The site on this target is hard because it offers very different surfaces side by side. Greasy and aromatic side chains (L10, Y45, F61, W62) sit among acids (E13, D47, D60) and a run of bases (K48, R58, R63, K67, R68). A binder has to bury the first group while answering the charges of the other two. The target is a thioredoxin family protein from Actinomycetes, and the binder is an antibody Fv.

Every structure and every outcome described here is computed; no binding has been measured, so each verdict is a prediction.

Target sequence: MMLGKPGCHLCEEALEVIERVAGELGVGYEVRDITQASAEEREEYWDKIPVTFVDGARHDFWRVSEKRLRAALS

Starting design, heavy and light chains: VH: QVQLQQSGSELVRPGASVKLSCKASGYTSTYAVFHWVKQRPGQGLEWIGTIFPEYSNAYYDEKFKNKATLTVDTSSSTAFMQLSSLTSEDSAVYFCTRDDDEDGSPHSLAYWGQGTLVTVSA VL: QAVVTQESALTTSPGETVTLTCRSSTGAVDVNHYPNWVQEKPDHFFTGLIGDIDDRLPGVPARFSGSLIGHKAALTITGAQTEDESVYFCALIVNLQWVFGGGTKLTVL

Computed backbone of the complex, before any changes:
Amino acid sequence: MMLGKPGCHLCEEALEVIERVAGELGVGYEVRDITQASAEEREEYWDKIPVTFVDGARHDFWRVSEKRLRAALS
Amino acid sequence: QVQLQQSGSELVRPGASVKLSCKASGYTSTYAVFHWVKQRPGQGLEWIGTIFPEYSNAYYDEKFKNKATLTVDTSSSTAFMQLSSLTSEDSAVYFCTRDDDEDGSPHSLAYWGQGTLVTVSA
Amino acid sequence: QAVVTQESALTTSPGETVTLTCRSSTGAVDVNHYPNWVQEKPDHFFTGLIGDIDDRLPGVPARFSGSLIGHKAALTITGAQTEDESVYFCALIVNLQWVFGGGTKLTVL
């Protein structure tokens, strides 16, 4: 899952990596809009987006490393 | 060879502003980010913020959000940090660092500038 | 506030293997802390040694290696040299921000 927002350049770049890796591995993913998130999530992550989570655990932020994402999904 | 050349030392009055520079050379890519770090004697190292050159978007530690402003000139591969409303607590050596530009990860402190001494004196 | 803790000082001899450690007050150090190791030589001369746990930077001697051992990040110098006498800083990302350790002064006698 990636937490981001519309118009976020880093979020668009991170999503491209997620789509490529998830597509190659046959894994599903979800994108959530931080502007629709809880007040707690906005307070914690607003200045750190995009933030990625793998199986509910925080994974990466600002960018997504393809190497690290593959390791986390295998 | 990657090199980060920082601007010379500054002696400034309290309440003034100063703008520090960090010129990068020897990179094969402009994708790498700039981090800024503060070192005070006996206080260790503190991360100030990170700037992404492609979009000029900057991220700051909470303590520095109202102190530092990060900018970049991509045509000259030069990052800048402006420090405002200077006090004696801002007297320190300031470093720029960059990631190693591997796998797009911004989360490394691979290359370091030589540091810029800022002295705030009444 | 997170605290990153390193040994304050270690002493070794030329040819010996020495390991520096780095822990976080928030819990076990893992891949999501992005452990980095940086060397400081006199007059604020900083050099990156290890990025992202075990990535040795270009030009860094092969005797330097990074790892995760137990719940800590580790920097190992296999066959220490006299020029390795320096201060070594660990940096971790904790709660989505860089936190530096206090540094380890390595003496090589």

Residues are numbered sequentially along each chain as shown, not by an antibody scheme. Binder residues are always labelled heavy or light; a residue without either label belongs to the target. In the starting model, the heavy chain covers H9, L10, E13 and W62 and reaches S65 and K67 with its third loop, while the light chain covers the stretch from R58 to F61, along with Y45, K48 and R68.

The opening round pairs two heavy-chain changes, Y55A + G104Q. Compared with the starting design, they produce looser predicted binding. Heavy Y55, in the second loop, packs on H9, L10 and E13 and hydrogen-bonds to E13; alanine keeps no steady contact there. Heavy G104, in the third loop, gives up a backbone hydrogen bond to R63, and its glutamine only grazes V64, S65 and E66. The whole pose shifts as well. The lost aromatic ring and hydroxyl at position 55 probably contribute, though the two changes are not separated. The starting design stays the best design so far.

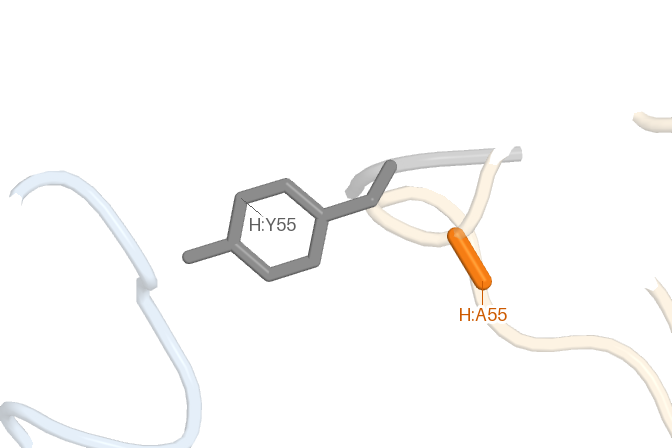
Close-up of heavy Y55A, with the old side chain in gray, the new one in orange and any target residues in blue; the old binder is laid onto the new pose, and no target residue is close enough to be drawn. Each close-up shows one of several predicted models, with close polar atoms joined by dashes; the text counts only contacts that most of the models share.

Next come heavy Y59E + light Y34Q + light I93K. Standing against the best design so far, this set is predicted to underperform it by a wide margin. Before the changes, heavy Y59 packs on L10, D47 and W62; light Y34 hydrogen-bonds to D60 and the backbone of H59 and lies on R68; light I93 packs on F61. The model gives no trustworthy placement for the variant, so its new contacts can't be read. One plausible factor is charge: heavy E59 would bring an acid towards D47. The starting design is kept.

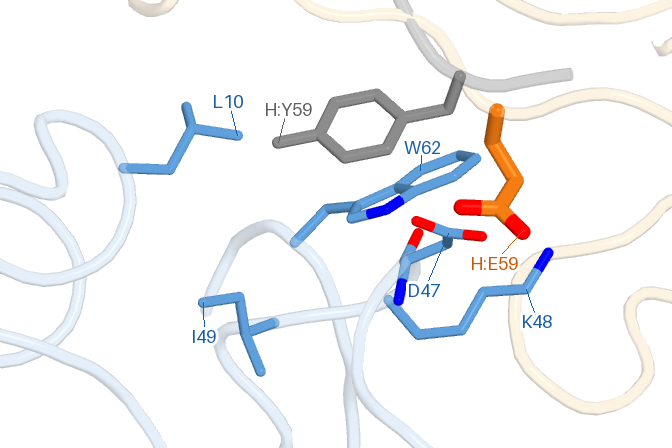
Close-up of heavy Y59E, the variant laid onto the earlier design's pose, with L10, D47, K48, I49 and W62 of the target.

The following round makes a single change, light I93W. Relative to the best design so far, it weakens the modelled association with the target. Light I93 sits in the third light-chain loop and packs on F61. Tryptophan is also greasy, so lost hydrophobicity is an unlikely culprit; its much larger size may be the trouble. That remains a guess, because this variant's pose is also too uncertain to interpret. The starting design is kept.

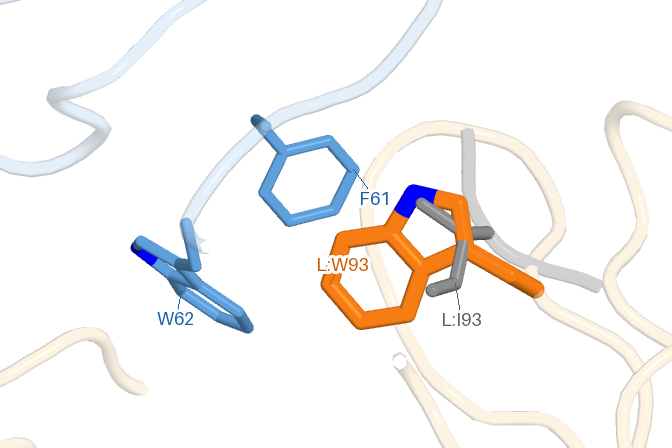
Close-up of light I93W, with F61 and W62 of the target.

Another single change follows, heavy D103N. In the binder, it produces looser predicted binding than the best design so far. Heavy D103, in the third loop, hydrogen-bonds to S65 and to the backbone of K67; asparagine, nearly the same size, holds no steady contact, and the pose moves. Since the swap mainly removes a negative charge, the inference is that the charge helps anchor this loop near the basic K67. The starting design is kept.

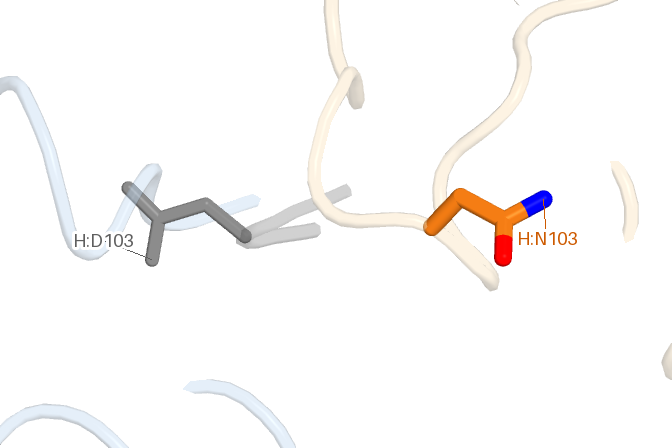
Close-up of heavy D103N, the old binder laid onto the new pose, with no target residue close enough to be drawn.

Now heavy F52L + light L96F are made together. Standing against the best design so far, the pair is predicted to outperform it. Heavy F52, in the second loop, packs on L10, W62 and R63, and leucine keeps only W62. Light L96, in the third loop, packs on Y45, K48, R58 and F61; phenylalanine keeps all four neighbors but loses a backbone hydrogen bond to K48. The pose shifts, and heavy Y31 now meets H9. An aromatic ring at light 96 suits a pocket lined by Y45 and F61, which may help, but the round can't say which change matters. Both are carried forward.

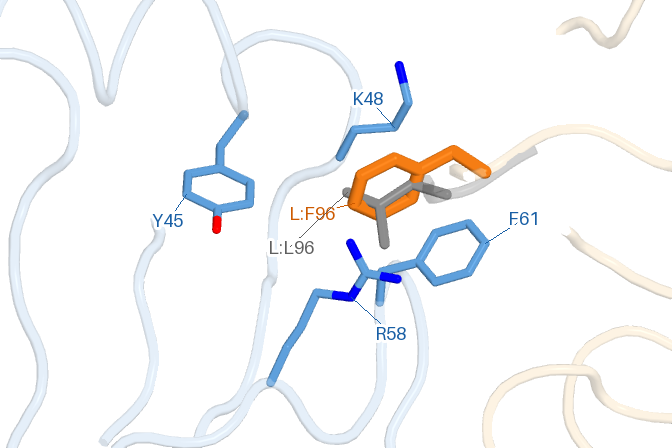
Close-up of light L96F, with Y45, K48, R58 and F61 of the target.

On that new background come heavy G104K + light D52S + light F96L. Relative to the best design so far, they weaken the predicted association. Heavy K104 keeps the backbone hydrogen bond to S65 that glycine makes here. Light D52, in the second loop, trades its salt bridge with R68 for a hydrogen bond from serine. Light L96 packs on K48 and F61 but no longer on Y45 or R58. A lost charge pair and a smaller greasy contact are both reasonable explanations, and they can't be told apart. None of the three is kept.

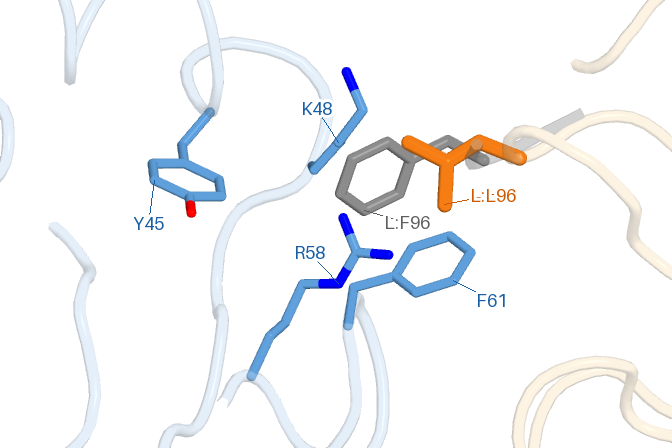
Close-up of light F96L, with Y45, K48, R58 and F61 of the target.

The next round joins heavy Y59F + light F96L. In the binder, they produce looser predicted binding than the best design so far. Heavy Y59, in the second loop, packs on K48 and W62; phenylalanine still packs on W62 and swaps K48 for D47. Light L96 again touches only K48 and F61. Nearby, heavy Y55 loses its contacts with I49. Reduced packing at light 96 is the likelier reason, since heavy F59 stays well placed, but this is not isolated. Neither change is kept.

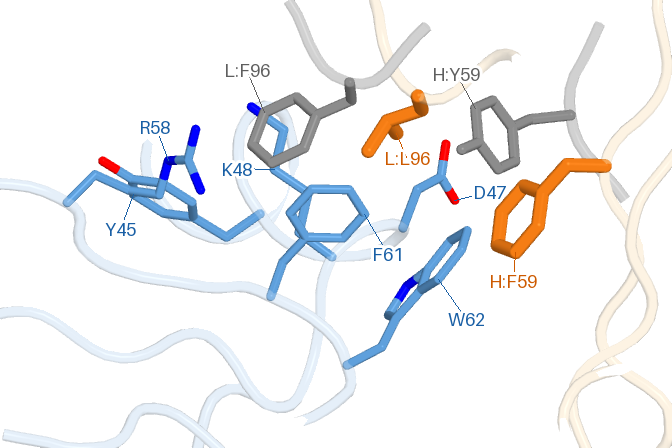
Close-up of light F96L and heavy Y59F, with Y45, D47, K48, R58, F61 and W62 of the target.

Then come heavy L52F + Y59R. Standing against the best design so far, this pair is predicted to underperform it. Heavy F52 packs on L10 as well as W62, one neighbor more than leucine has. Heavy R59 packs on D47 and W62 and forms a salt bridge with D47, but it also sits close to K48, another base. That repulsion may cancel the new attraction. The gain in contacts at both positions makes this a useful caution: more listed contacts need not mean a better prediction. Neither change is kept.

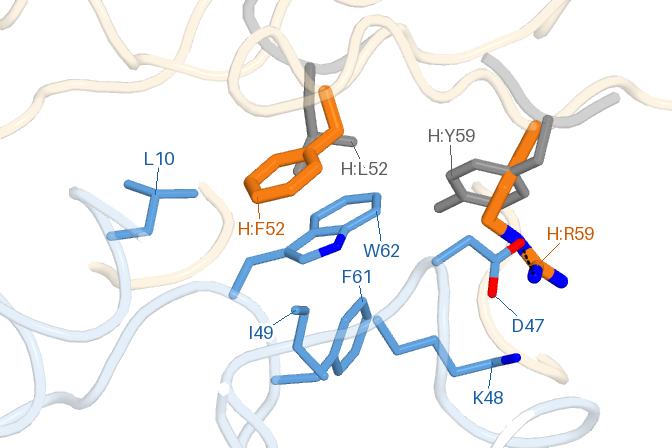
Close-up of heavy Y59R and heavy L52F, with L10, D47, K48, I49, F61 and W62 of the target.

Heavy E54N + heavy G104K + light Y34R are tried next. Relative to the best design so far, they weaken the modelled association with the target. Heavy E54, in the second loop, packs on C8 and H9 and hydrogen-bonds to the backbone of H9 and L10; asparagine holds nothing steadily. Heavy K104 loses the backbone contact with S65. Light R34 makes a salt bridge with D60 yet lies against R68, so like charges meet, which probably offsets part of the benefit. The three effects are entangled, and the design stays as it was.

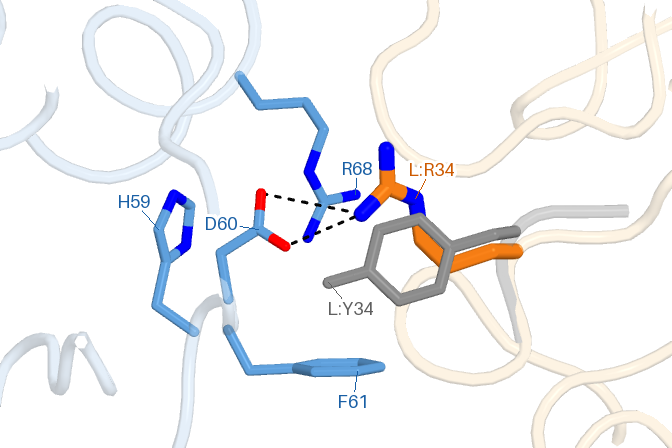
Close-up of light Y34R, with H59, D60, F61 and R68 of the target.

The light chain alone changes in the next round, Y34D + D54E. In the binder, they produce looser predicted binding than the best design so far. Light D34 forms salt bridges with R58 and R68, but the tyrosine's hydrogen bonds to D60 and the backbone of H59 are gone, along with its ring on R68. Light D54, in the second loop, has a salt bridge with K67 that the longer glutamate doesn't keep. The pose shifts too. Perhaps the new charge pairs don't repay the loss of a large aromatic side chain. Neither change is kept.

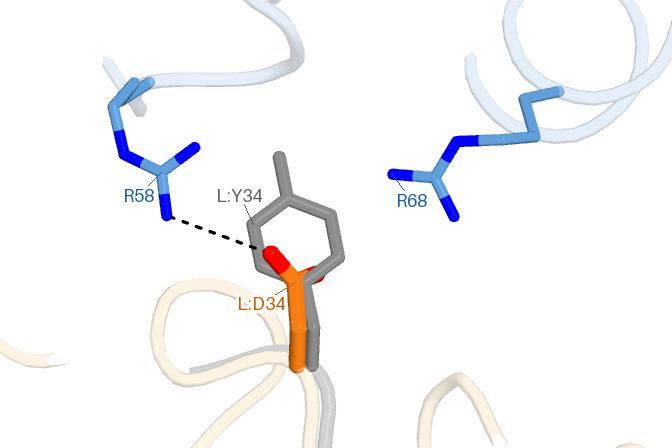
Close-up of light Y34D, the old binder laid onto the new pose, with R58 and R68 of the target.

A single change comes next, heavy E54K. Standing against the best design so far, it is predicted to outperform it. Heavy E54 packs on C8 and H9 and hydrogen-bonds to the backbone of H9 and L10. Lysine gives those up for a salt bridge with E13, and the pose shifts so that heavy L52 reaches L10 and heavy Y55 packs on H9. The likely reason is plain charge: a base suits the neighborhood of E13 better than an acid. With nothing else altered, the predicted gain belongs to this change, which is carried forward.

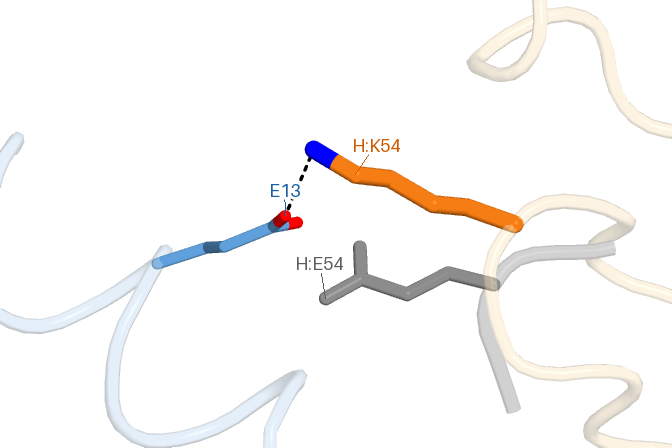
Close-up of heavy E54K, the old binder laid onto the new pose, with E13 of the target.

With lysine in place, the next round makes heavy L52I + D103S. Relative to the best design so far, the pair greatly weakens the predicted association. Heavy I52 still packs on L10 and W62 but loses R63. Heavy D103 hydrogen-bonds to S65 and to the backbone of E66 and K67, and serine keeps no steady contact. The pose shifts, and the salt bridge between heavy K54 and E13 disappears. Serine is shorter and uncharged, so a lost anchor in the third loop is a fair inference, though heavy 52 changes too. Neither change is kept.

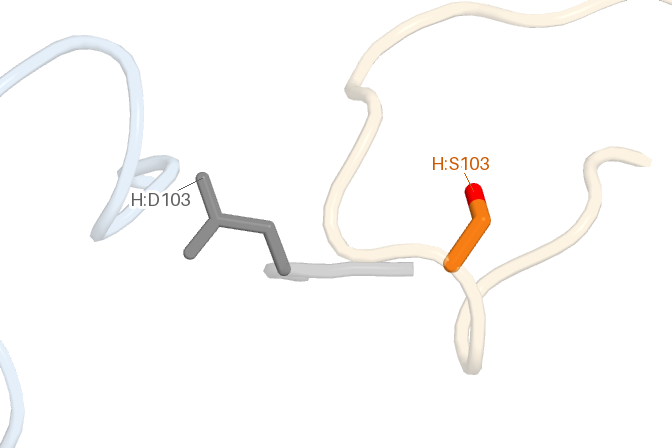
Close-up of heavy D103S, the old binder laid onto the new pose, with no target residue close enough to be drawn.

Heavy T50W + light N32D follow. In the binder, they produce much looser predicted binding than the best design so far. Heavy T50, in the second loop, packs on W62; tryptophan adds F61. Light N32, in the first loop, hydrogen-bonds to R68 and the backbone of R58, while aspartate makes only glancing contact with R58, H59 and R68. Elsewhere, heavy K54 loses E13. The bulk of tryptophan may disturb its surroundings, but the contacts don't settle which change does the harm. Neither is kept.

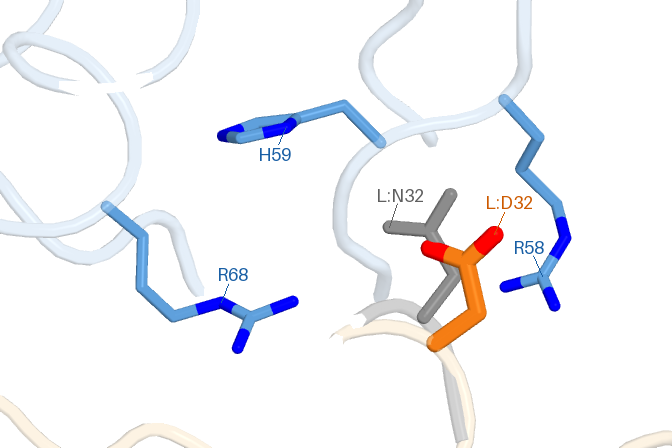
Close-up of light N32D, with R58, H59 and R68 of the target.

Next are heavy G104I + light Y34H + light D52N. Standing against the best design so far, this set is predicted to underperform it. Heavy position 104 merely brushes R63 before and after. Light H34 has only slight contact with H59, D60 and R68, where tyrosine has firm hydrogen bonds and packing. Light N52 loses the salt bridge with R68, as an uncharged side chain must. Weaker holds on R68 at two positions offer a sensible joint explanation. None of the three is kept.

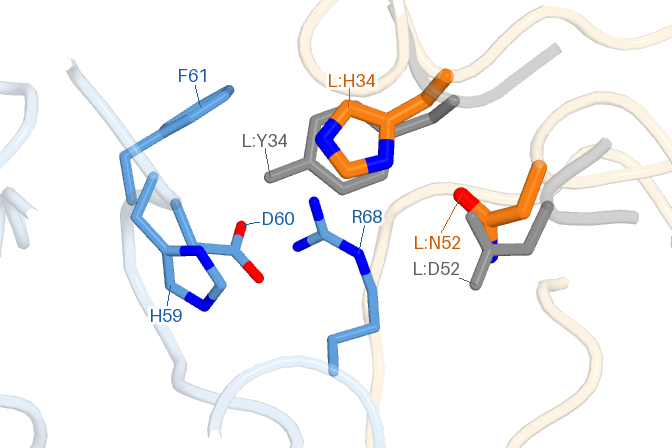
Close-up of light Y34H and light D52N, with H59, D60, F61 and R68 of the target.

The round after that combines heavy L52I + light F96V. Relative to the best design so far, they greatly weaken the predicted association. Heavy I52 again keeps L10 and W62 without R63. Light V96 packs on K48, F61 and W62 but leaves Y45 and R58, and heavy D103 loses its contacts with S65. Valine is smaller than phenylalanine and has no ring, so it probably fills the space beside Y45 poorly. How much each change costs is unresolved, and neither is kept.

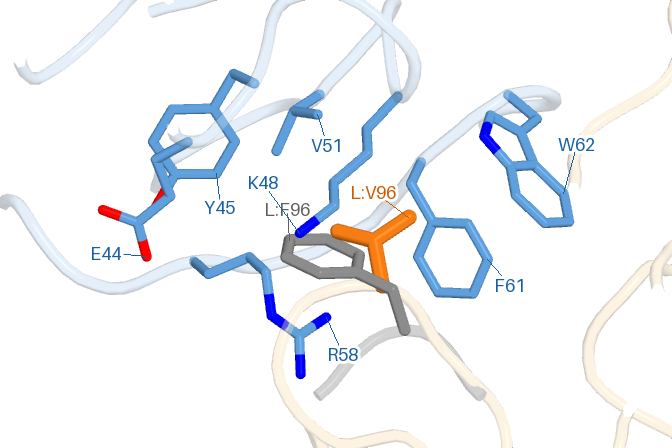
Close-up of light F96V, with E44, Y45, K48, V51, R58, F61 and W62 of the target.

Heavy Y59F + H107W come next. In the binder, they produce predicted binding equivalent to that of the best design so far. Heavy F59 packs on L10, D47 and W62, where tyrosine here has only W62. Heavy H107, in the third loop, packs on F61 and W62 and hydrogen-bonds to the backbone of F61; tryptophan gives up that bond and packs on D60, F61 and R63. Heavy D103 also loses S65. Added aromatic packing may roughly balance the lost polar contacts. With no predicted advantage, neither change is carried forward.

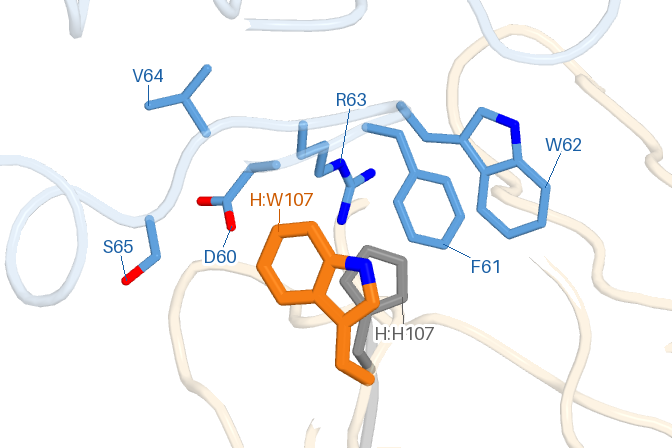
Close-up of heavy H107W, with D60, F61, W62, R63, V64 and S65 of the target.

Three light-chain changes follow, D30T + V31T + L57F. Standing against the best design so far, the set is predicted to outperform it. The contacts don't explain why. Light positions 30 and 57, in the first and second loops, have no steady contact with the target before or after, and light T31 keeps the same backbone hydrogen bond to R68 that valine makes. The only other difference noted is that heavy D103 stops packing on E66. The benefit can't be assigned to any one of the three, and all are carried forward.

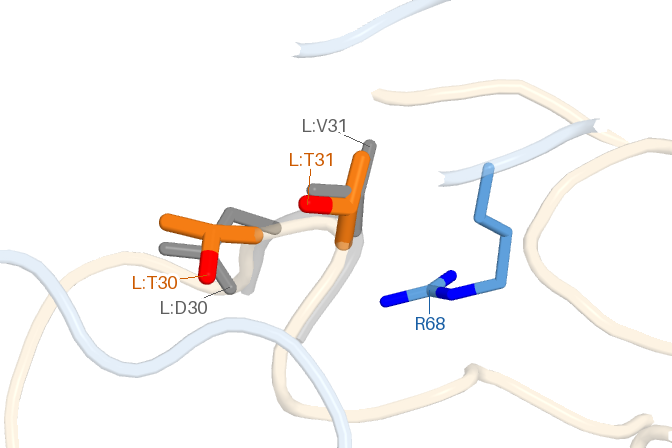
Close-up of light V31T and light D30T, with R68 of the target.

Heavy T50L + heavy D103G + light D52F are then made together. Relative to the best design so far, they greatly weaken the modelled association. Heavy L50 still packs on W62. Heavy G103 has no side chain, so the hydrogen bonds to S65 and the backbone of K67 vanish. Light F52 lies on R68 but can't form the salt bridge that aspartate does. Losing two acids that face a basic part of the target is the probable common thread, though the shares are unknown. None of the three is kept.

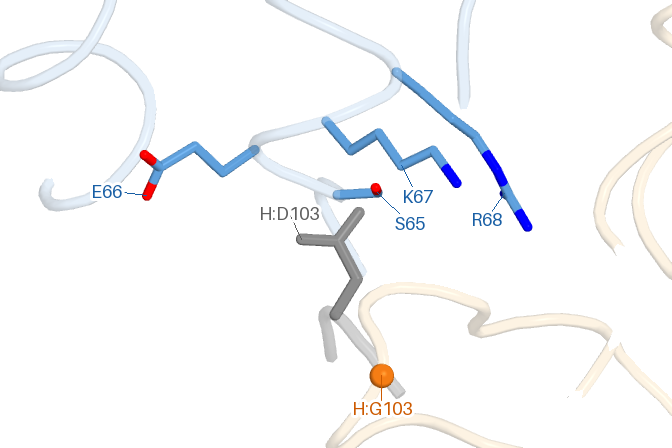
Close-up of heavy D103G, with S65, E66, K67 and R68 of the target.

The best design overall is therefore the one carrying heavy F52L + E54K and light D30T + V31T + L57F + L96F. It is predicted to bind far better than the starting design, and confidence in its modelled interface is moderate.

Final design, heavy and light chains: VH: QVQLQQSGSELVRPGASVKLSCKASGYTSTYAVFHWVKQRPGQGLEWIGTILPKYSNAYYDEKFKNKATLTVDTSSSTAFMQLSSLTSEDSAVYFCTRDDDEDGSPHSLAYWGQGTLVTVSA VL: QAVVTQESALTTSPGETVTLTCRSSTGAVTTNHYPNWVQEKPDHFFTGLIGDIDDRFPGVPARFSGSLIGHKAALTITGAQTEDESVYFCALIVNFQWVFGGGTKLTVL

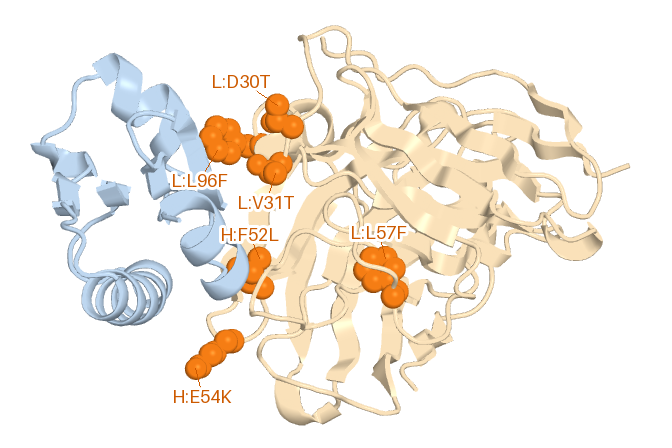
The whole final complex, with the target in pale blue, the binder in pale orange, and the side chains that differ from the start shown as orange spheres.

What the predictions favor at this site is a greasy core ringed by well-matched charges. The clearest single lesson is at heavy 54, where a base facing E13 is preferred to the original acid. Heavy 103 should stay aspartate: asparagine loses on its own, and serine and glycine both appear in sets that fall far behind. Light 52 also favors aspartate, for its salt bridge with R68; serine, asparagine and phenylalanine all lose there, though always in company.

Around the aromatic patch, shape seems to count as much as greasiness. Light 96 favors phenylalanine against Y45 and F61, with leucine and valine losing in mixed sets. Heavy 52 is best left as leucine, since isoleucine and a return to phenylalanine appear only in losing sets. Light 93 favors isoleucine over tryptophan, and lysine there fares badly in a mixed set. Heavy 50 is safest as threonine, because both larger replacements sit in sets that do much worse.

Tyrosine is the side chain to keep at light 34, where it combines hydrogen bonds with packing on R68; glutamine, arginine, aspartate and histidine all lose, none of them tested alone. Heavy 55 also favors tyrosine, on the evidence of one paired change. Heavy 59 wants an aromatic ring rather than a charge, and phenylalanine may serve, having tied in one set and lost in another. Light N32 and heavy G104 are best left alone, though their replacements were never isolated. The gain from light 30, 31 and 57 is worth keeping as a set, without a contact-based rule to draw from it.

Above all, avoid placing acids near E13 or D47 and bases near K48 or R68, and don't trade a well-seated side chain for a longer list of contacts.